Designing a nanobody against bacterial RsfS: what each substitution did at a site built around a strand tryptophan

The residue to look at first on this target is a tryptophan in the middle of a β-strand. It offers a broad, flat, mostly nonpolar surface, but its surroundings are mixed. Neighbouring strand positions carry an arginine, a glutamate and a leucine, a helix alongside brings a tyrosine and two more leucines, and a nearby loop adds a valine and another tyrosine. A binder here has to cover greasy surface and satisfy charged and polar groups at the same time.

The target is the ribosomal silencing factor RsfS from Bacteria, which attaches to the large ribosomal subunit and hinders its joining with the small one. The binder is a nanobody of 112 residues. Everything below is computed, not measured: a structure prediction model supplied the poses, and its view of the interface, not an assay, decided each outcome.

Target, RsfS: MAGRIASIASDRKAIDLVVVDLRGMVGYTDFFVVCSGNTERQTKAIHDAVYRELKDGAALLPRRSEGLGEARWILLDYLDVVLHVFTPDAREFYRLENLWGDAPKRVVE

Starting nanobody: EVQLVESGGGLVQAGGSLRLSCVASGIGTDLNAMAWYRQPPGNERDWVATILPSLGYSADSVKGRFTVSRDNAKNTLYLQMNSLEPEDTATYYCWDNARRIWGQGTLVTVSS

Predicted starting complex, target first:
């Protein structure tokens, strides 16, 4: 699941794509997929690609989606996997992947 | 300058409940990446719970007993602690991950 989301985001030219393995650290989700789009328009495009391909190709809808208004930080919650799409400045500011600093991380591409 | 002030700590019997508050003040404050940590006497700070936009996560050791929430209108982060055990005795801190700021802490003591 995380690999599929990461692949879709990468095909949409997501930048600095990282998969964070949260298994054994938190009880609510297994992975974060964290990536960047250079602009708010690109973060929305990455979101739309993941949402559409999972809906159309796998009949999967996220439990919730947030942040589409400003699109500086977009969140898609697929329960076991949460996609986070940031503009670069928002990513640097919030430093989300550092909240679980010891969690295993895999850089994609 | 952003400041975090915790309150709501105190002495409580085992099985009891407390709600901790963390009020954030200062220019540009938001509560989008916040956490609660605790430091038991003589030990390191341990992660307790994290809140993100519309999502909350708790450590396995407090799963089902502690719930993190926030009220953005009041710039306040909450930790609802139920079914407290003596092992929950600690100083509880809120943490702003974006700004790397700790609060001053509030002491929770759970008696058997």
């Amino acid at each position: 699941m995380a690999g599929r989301i990461a692949s879709i985001a990468s095909d949409r030219k997501a930048i600095d794509l990282v998969v964070v393995d949260l298994r054994g650290m938190v009880g609510y989700t297994d992975f974060f997929v964290v990536c960047s789009g250079n602009t708010e328009r690109q973060t929305k495009a990455i979101h739309d690609a993941v949402y559409r391909e999972l809906k159309d190709g796998a009949a999967l809808l996220p439990r919730r989606s947030e942040g589409l208004g400003e699109a500086r930080w977009i969140l898609l919650d697929y329960l076991d996997v949460v996609l986070h799409v940031f503009t670069p400045d928002a990513r640097e500011f919030y430093r989300l992947e550092n909240l679980w600093g010891d969690a295993p991380k895999r850089v994609v591409e | 300058e952003v400041q975090l002030v915790e309150s709501g700590g105190g002495l409580v019997q085992a099985g009891g409940s407390l709600r901790l508050s963390c009020v954030a003040s200062g220019i540009g404050t938001d509560l989008n990446a916040m956490a609660w940590y605790r430091q038991p006497p003589g030990n390191e700070r341990d992660w307790v719970a994290t809140i993100l936009p519309s999502l909350g996560y708790s450590a396995d050791s407090v799963k089902g007993r502690f719930t993190v929430s926030r009220d953005n209108a009041k710039n306040t982060l909450y930790l609802q602690m139920n079914s407290l055990e003596p092992e929950d005795t600690a100083t509880y801190y809120c943490w702003d991950n974006a700004r790397r700021i700790w609060g001053q802490g509030t002491l929770v003591t759970v008696s058997s």

Numbers run sequentially along each chain, so they won't match Kabat or IMGT positions. On the target, the tryptophan is Trp73, with Arg64, Glu66 and Leu75 on strands near it, Tyr94, Leu96 and Leu99 on the helix, and Val26 and Tyr28 in the loop. The starting nanobody was the first baseline. Its position on the target was not predicted with confidence, so its contacts can't be read. Each variant was compared with the baseline of the moment and replaced it only if it was predicted to do better.

The first variant was p.Ala33Glu/p.Tyr57Leu, with one substitution in CDR1 and one in CDR2. It should bind the target less tightly than the baseline, according to the prediction, so the baseline stayed. Neither the old nor the new side chains had a trustworthy placement. Leucine lacks tyrosine's ring and hydroxyl, and glutamate brings a charge where alanine had none. Either change could have hurt, and the pair can't be separated.

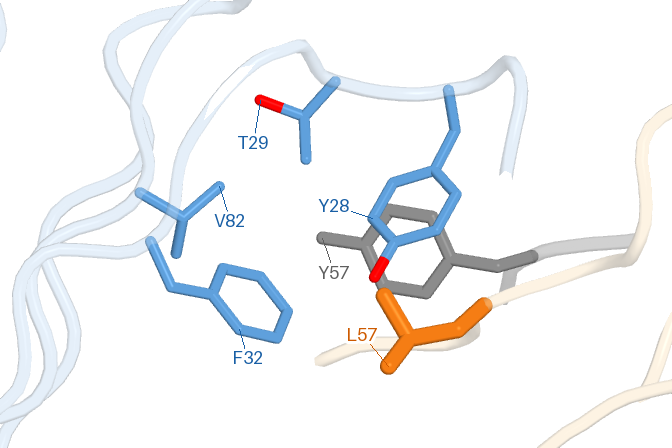
Close-up of p.Tyr57Leu, with the old side chain in gray, the new one in orange and target residues Tyr28, Thr29, Phe32 and Val82 in blue. Only one of the repeated predictions is pictured each time, with dashes for its possible hydrogen bonds; only those that persist from model to model count as bonds in the text.

Next came p.Asp30Glu/p.Leu55Asn/p.Tyr57Asp, one substitution in CDR1 and two in CDR2. The variant was built from the same baseline and is predicted to be the weaker binder toward the target. The starting design was kept. Again there were no reliable contacts to compare. A plausible reason is the loss of nonpolar surface in CDR2, where leucine became a polar amide and tyrosine a small charged residue. Asp30 kept its charge and only grew longer, but its share is unknown too.

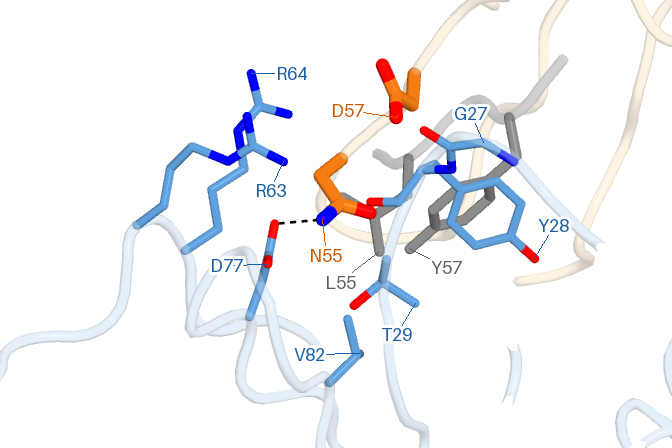
Close-up of p.Tyr57Asp and p.Leu55Asn, with target residues including Tyr28, Arg64, Asp77 and Val82.

p.Arg99Ile changed a single CDR3 residue. In this variant, the predicted bond with the target is weaker than in the baseline, which stayed in place. The substitution swaps a long, positively charged side chain for a nonpolar one, so the lost charge may matter. No contact was resolved for either residue, though, and the structure doesn't explain the result.

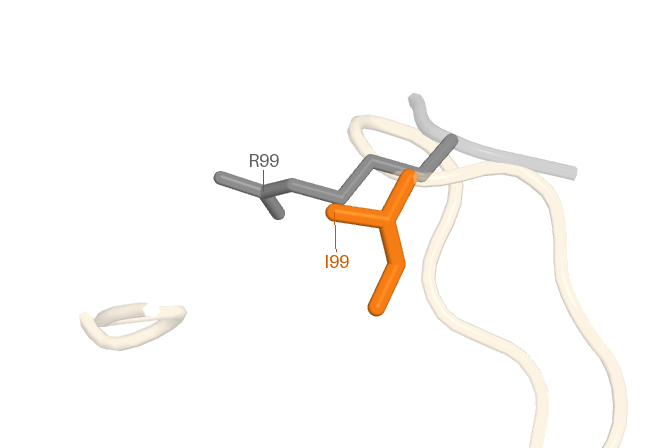
Close-up of p.Arg99Ile, with the old binder laid onto the new pose; no target residue is close enough to be drawn.

Note on p.Asn97Phe, also a single change in CDR3: predicted binding goes down, and the baseline was unchanged. Asparagine is compact and can form hydrogen bonds through its amide, while phenylalanine is bulky and can't form them with its side chain. That loss of polarity is a reasonable guess at the cause, but with no dependable pose it remains a guess.

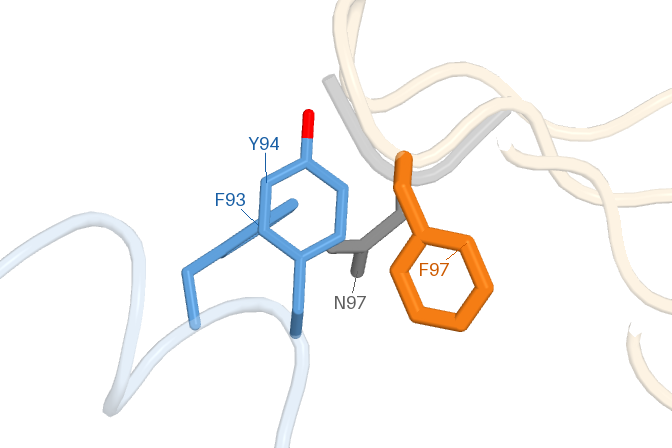
Close-up of p.Asn97Phe, with the old binder laid onto the new pose and target residues Phe93 and Tyr94.

p.Leu55Ala trimmed one CDR2 side chain. The variant should bind the target about as well as the baseline, by the same computation, and it was not carried forward. Alanine is much smaller than leucine but still nonpolar, which may be why little changed. The contacts of both residues were unresolved, so this says nothing firm about what position 55 was touching.

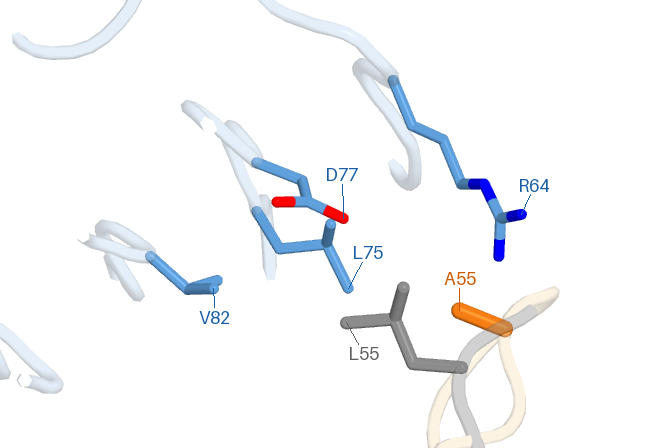
Close-up of p.Leu55Ala, with target residues Arg64, Leu75, Asp77 and Val82.

p.Asp30Thr/p.Ala33Thr/p.Ser54Ala altered two CDR1 positions and one in CDR2. Built from the unchanged baseline, it is the weaker binder in the prediction, so none of the three was kept. Together they removed a negative charge at 30, added a hydroxyl at 33 and removed one at 54. Any lost polar interaction could account for the drop, but no confident contact points to one, and the three can't be told apart.

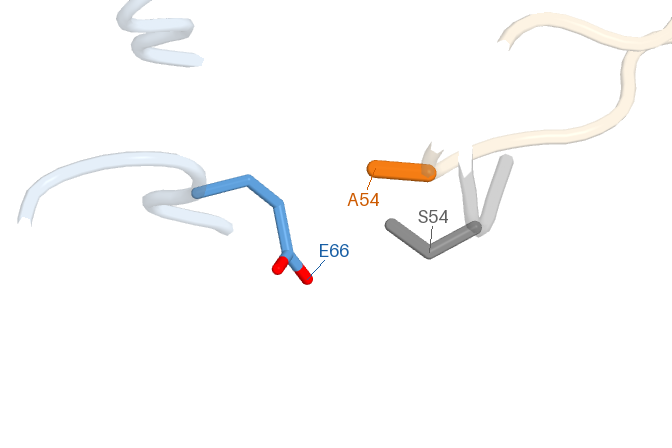
Close-up of p.Ser54Ala, with the old binder laid onto the new pose and target residue Glu66.

p.Leu55Glu returned to CDR2 with a single substitution. In this variant, the bond with the target is predicted to be weaker than in the baseline, which stayed as it was. Here a nonpolar side chain became a negatively charged one. Unlike alanine at the same position, glutamate carries a cost in burying charge, and that is the likeliest explanation. The contacts themselves could not be read.

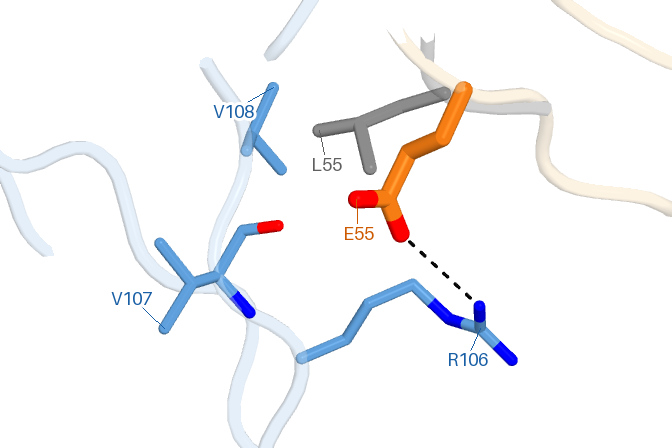
Close-up of p.Leu55Glu, with the old binder laid onto the new pose and target residues Arg106, Val107 and Val108.

Note on p.Leu55Lys, the opposite charge at the same position: predicted binding goes down here as well, and Leu55 was retained. Since a positive and a negative side chain both did worse while alanine held level, the simplest inference is that position 55 prefers a nonpolar residue. The pose was still too uncertain to show which target residues were responsible.

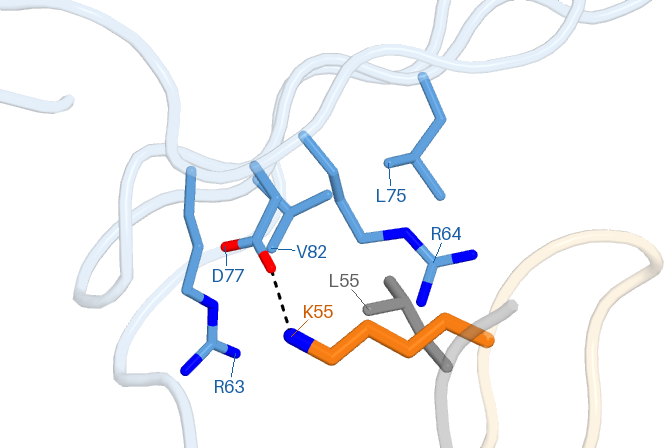
Close-up of p.Leu55Lys, with target residues Arg64, Leu75, Asp77 and Val82 among those drawn.

p.Asp30Trp/p.Asn97Glu paired a CDR1 substitution with one in CDR3. The variant should bind the target less tightly than the baseline, again as a prediction, and neither change was kept. Tryptophan replaced a small acidic residue with a large aromatic one, and glutamate replaced a neutral amide with a charge. Asn97 had now been in two weaker variants, once alone, but the contacts gave no explanation and the blame can't be divided.

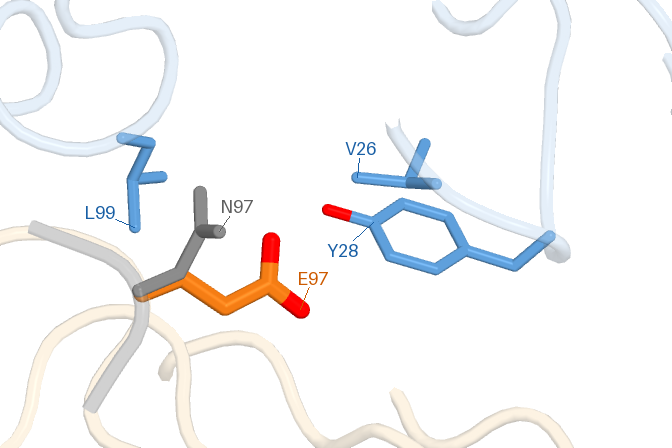
Close-up of p.Asn97Glu, with the old binder laid onto the new pose and target residues Val26, Tyr28 and Leu99.

p.Gly56Arg put a long, positively charged side chain where CDR2 had none at all. Built from the starting design, this variant is predicted to be by far the stronger binder toward the target, and it became the new baseline. Its position on the target could now be read, yet Arg56 itself made only a slight contact with the target's Tyr28. That is too little to explain so large a gain. Replacing flexible glycine may have steadied the loop, but this is conjecture.

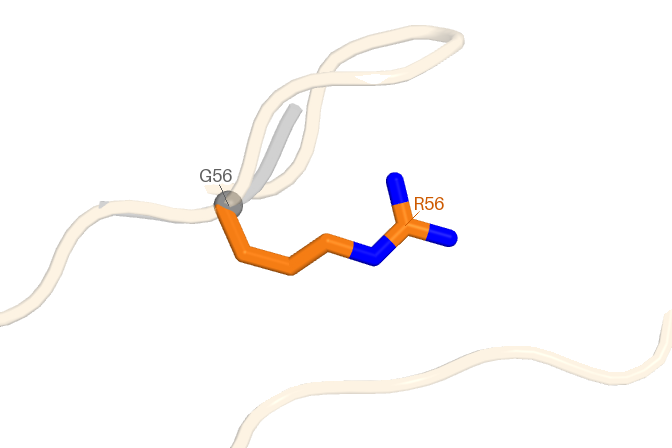
Close-up of p.Gly56Arg; no target residue is close enough to be drawn.

p.Ser54Thr was tried on the Arg56 baseline. In this variant, the bond with the target is predicted to be much weaker than in the baseline, so Ser54 stayed. In the baseline, the backbone of Ser54 hydrogen-bonded to the target's Arg64 and Glu66, and its side chain hydrogen-bonded to Glu66 as well. Thr54 kept the backbone bond to Arg64 and still rested against Glu66, but both hydrogen bonds to Glu66 were gone. Their loss fits the drop.

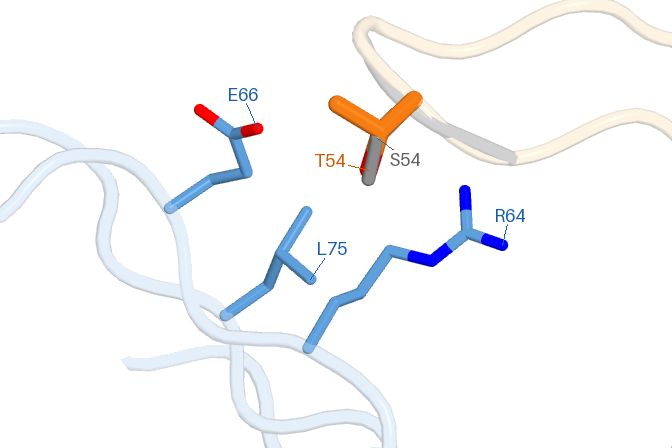
Close-up of p.Ser54Thr, with target residues Arg64, Glu66 and Leu75.

Note on p.Ala33Ile/p.Tyr57Gln, in CDR1 and CDR2: predicted binding goes down sharply, and the baseline was kept. Before the change, Tyr57 lay against Val26, Tyr28, Thr29, Phe32 and Trp100 of the target, while Ala33 only grazed Tyr94. Afterwards, neither new residue had a reliable placement. Glutamine has no aromatic ring to cover that largely nonpolar patch, which probably hurt, though the part played by Ile33 can't be isolated.

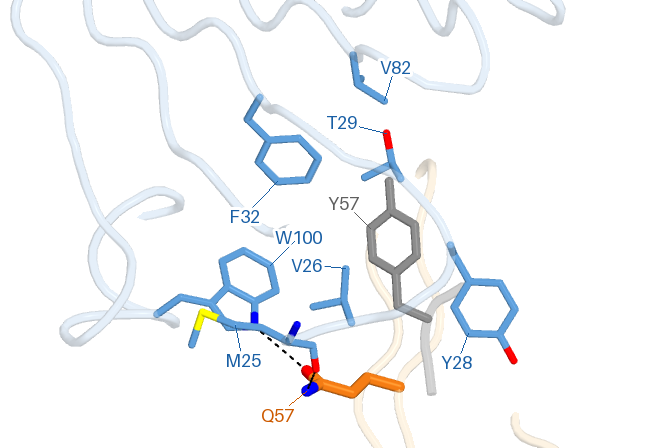
Close-up of p.Tyr57Gln, with target residues including Val26, Tyr28, Phe32 and Trp100.

p.Asn32Ser/p.Leu52Tyr/p.Leu55Ile changed one CDR1 residue and two in CDR2. The variant should bind the target far less tightly than the baseline, as modelled, and all three were dropped. Asn32 had hydrogen-bonded to Tyr94 and lain against it. Leu52 had sat among Phe32, Leu96 and Leu99, and Leu55 had covered Leu75, Asp77 and Val82. None of the replacements was placed with confidence. Tyrosine is larger and more polar than leucine, so a poor fit at 52 is one possibility, but the three can't be ranked.

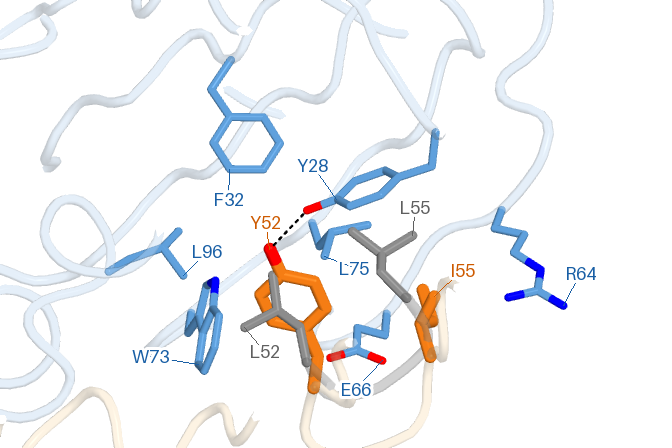
Close-up of p.Leu52Tyr and p.Leu55Ile, with target residues including Phe32, Trp73, Leu75 and Leu96.

p.Ala33Val/p.Pro53Met/p.Ser58Ala made one substitution in CDR1 and two in CDR2. Built from the Arg56 baseline, it is predicted to be much the stronger binder, and all three were carried forward. Val33 now reached Trp73, Tyr94, Leu96 and Leu99, where Ala33 had only grazed Tyr94. Met53 kept the contact with Trp73 that Pro53 had made and added Glu66 and Leu75. Ala58 stayed marginal, near Val26 and Tyr28. More nonpolar contact around Trp73 is the likely reason, without credit to any single change.

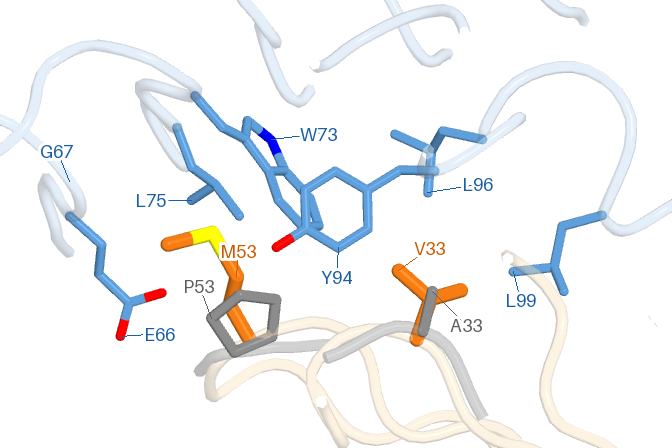
Close-up of p.Pro53Met and p.Ala33Val, with target residues including Glu66, Trp73, Leu75 and Tyr94.

p.Ser54Thr was then repeated on this new baseline. In this variant, the bond with the target is predicted to be about as strong as in the baseline, and serine was kept. This time Thr54 held side-chain hydrogen bonds to both Arg64 and Glu66, just as Ser54 did. Its backbone bonded to Arg64 instead of Glu66. Keeping the side-chain bonds may be why the outcome was level here, in contrast to the earlier attempt.

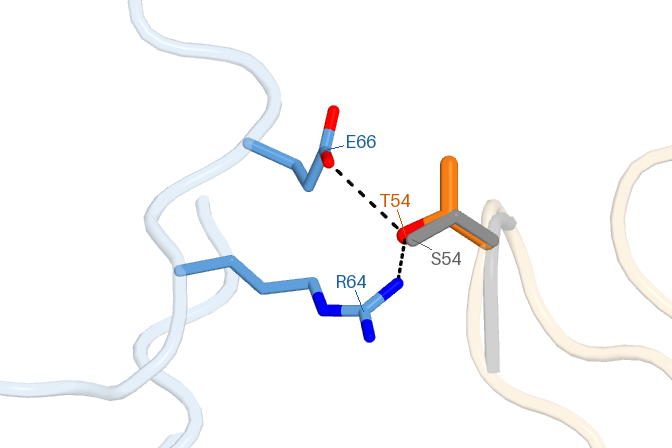
Close-up of p.Ser54Thr on the later baseline, with target residues Arg64 and Glu66.

Note on p.Asn32Lys/p.Arg100Gln, in CDR1 and CDR3: predicted binding goes up, clearly though not hugely, and both entered the baseline. Lys32 gave up the hydrogen bond to Tyr94 but lay against both Trp73 and Tyr94. Arg100 had sat close to the target's Arg95, positive against positive. Gln100 kept the contact without the charge, and that relief probably helped, although the two changes were never tested apart.

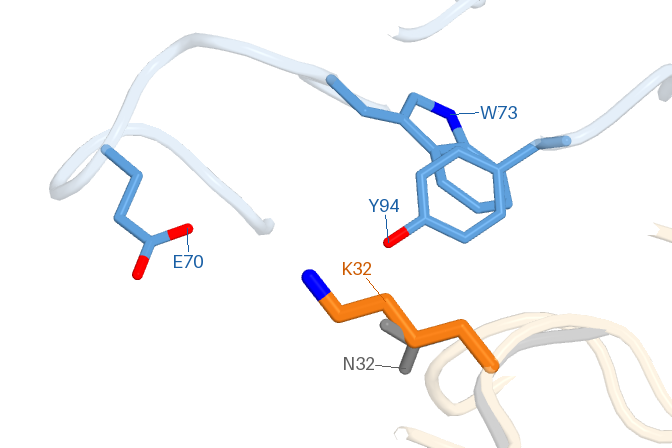
Close-up of p.Asn32Lys, with target residues Glu70, Trp73 and Tyr94.

p.Ser54Lys/p.Leu55Ala changed two neighbouring CDR2 residues. The variant should bind the target less tightly than the baseline, by prediction, so both originals stayed. Lys54 lost the side-chain hydrogen bonds to Arg64 and Glu66, keeping a backbone bond to Glu66. Ala55 lost the cover that Leu55 gave Leu75 and Val82 and only skimmed Arg64 and Glu66. Lost polar bonds and lost nonpolar contact both fit the result. Alanine at 55 had been level when alone, but that was on the starting design, so it doesn't settle which change mattered here.

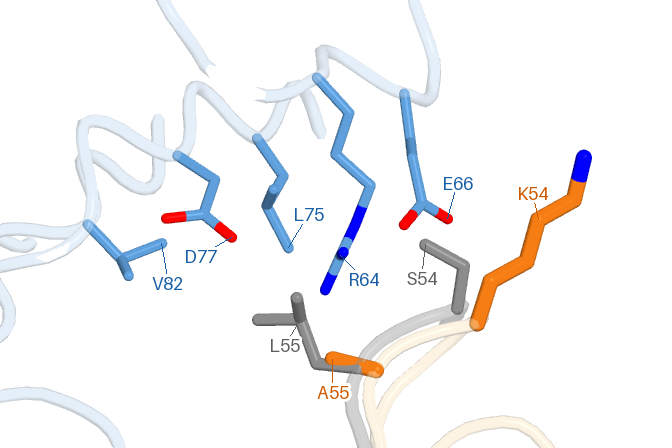
Close-up of p.Ser54Lys and p.Leu55Ala, with target residues Arg64, Glu66, Leu75, Asp77 and Val82.

The best design overall is therefore the baseline that p.Asn32Lys/p.Arg100Gln produced. It differs from the start by p.Asn32Lys, p.Ala33Val, p.Pro53Met, p.Gly56Arg, p.Ser58Ala and p.Arg100Gln. It is predicted to bind far better than the starting design, with a confidently modelled interface.

Final nanobody: EVQLVESGGGLVQAGGSLRLSCVASGIGTDLKVMAWYRQPPGNERDWVATILMSLRYAADSVKGRFTVSRDNAKNTLYLQMNSLEPEDTATYYCWDNARQIWGQGTLVTVSS

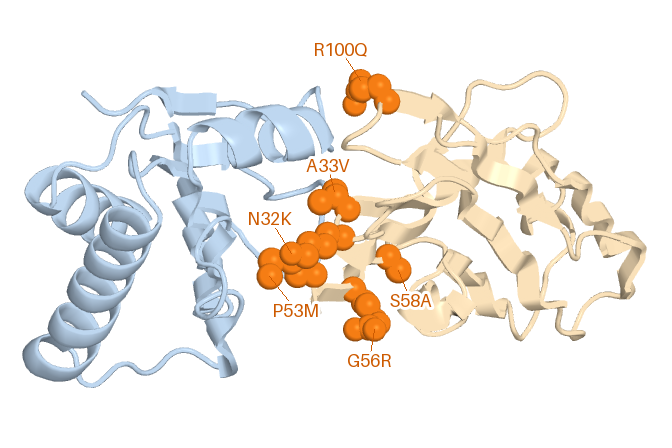
The whole final complex, with the target in pale blue, the binder in pale orange and the side chains that differ from the start as orange spheres.

So what does this target want from a binder? The predictions favor a nonpolar CDR2 and CDR1 surface around Trp73, edged with a few well-placed polar groups. Val33, Leu52 and Met53 all touch Trp73 in the final model. Valine at 33 came in with a stronger set, while glutamate, threonine and isoleucine there appeared only in weaker sets, so moderate nonpolar size looks best, with some doubt. Leu55 should stay nonpolar: glutamate and lysine were each worse on their own.

Tyr57 covers Val26, Tyr28, Phe32 and Trp100, and an aromatic residue seems worth keeping there. Leucine, aspartate and glutamine all sat in weaker variants, though never alone. Position 54 needs a small side chain that can hydrogen-bond to Arg64 and Glu66. Serine is the safer choice, since threonine was much worse on one baseline and level on another.

Near the helix, Asp30 hydrogen-bonds to Tyr94, and every replacement tried there came in a weaker set. Asn97 hydrogen-bonds to the backbone of Tyr94 and Arg95, and phenylalanine alone was worse. Beside Arg95, a neutral residue such as Gln100 looks preferable to another positive charge, though that change came paired with Lys32. Arg56 and Arg99 are worth keeping on outcome alone, because the contacts don't explain either. Above all, the predictions advise against putting charge at 55 or giving up the polar bonds at 54.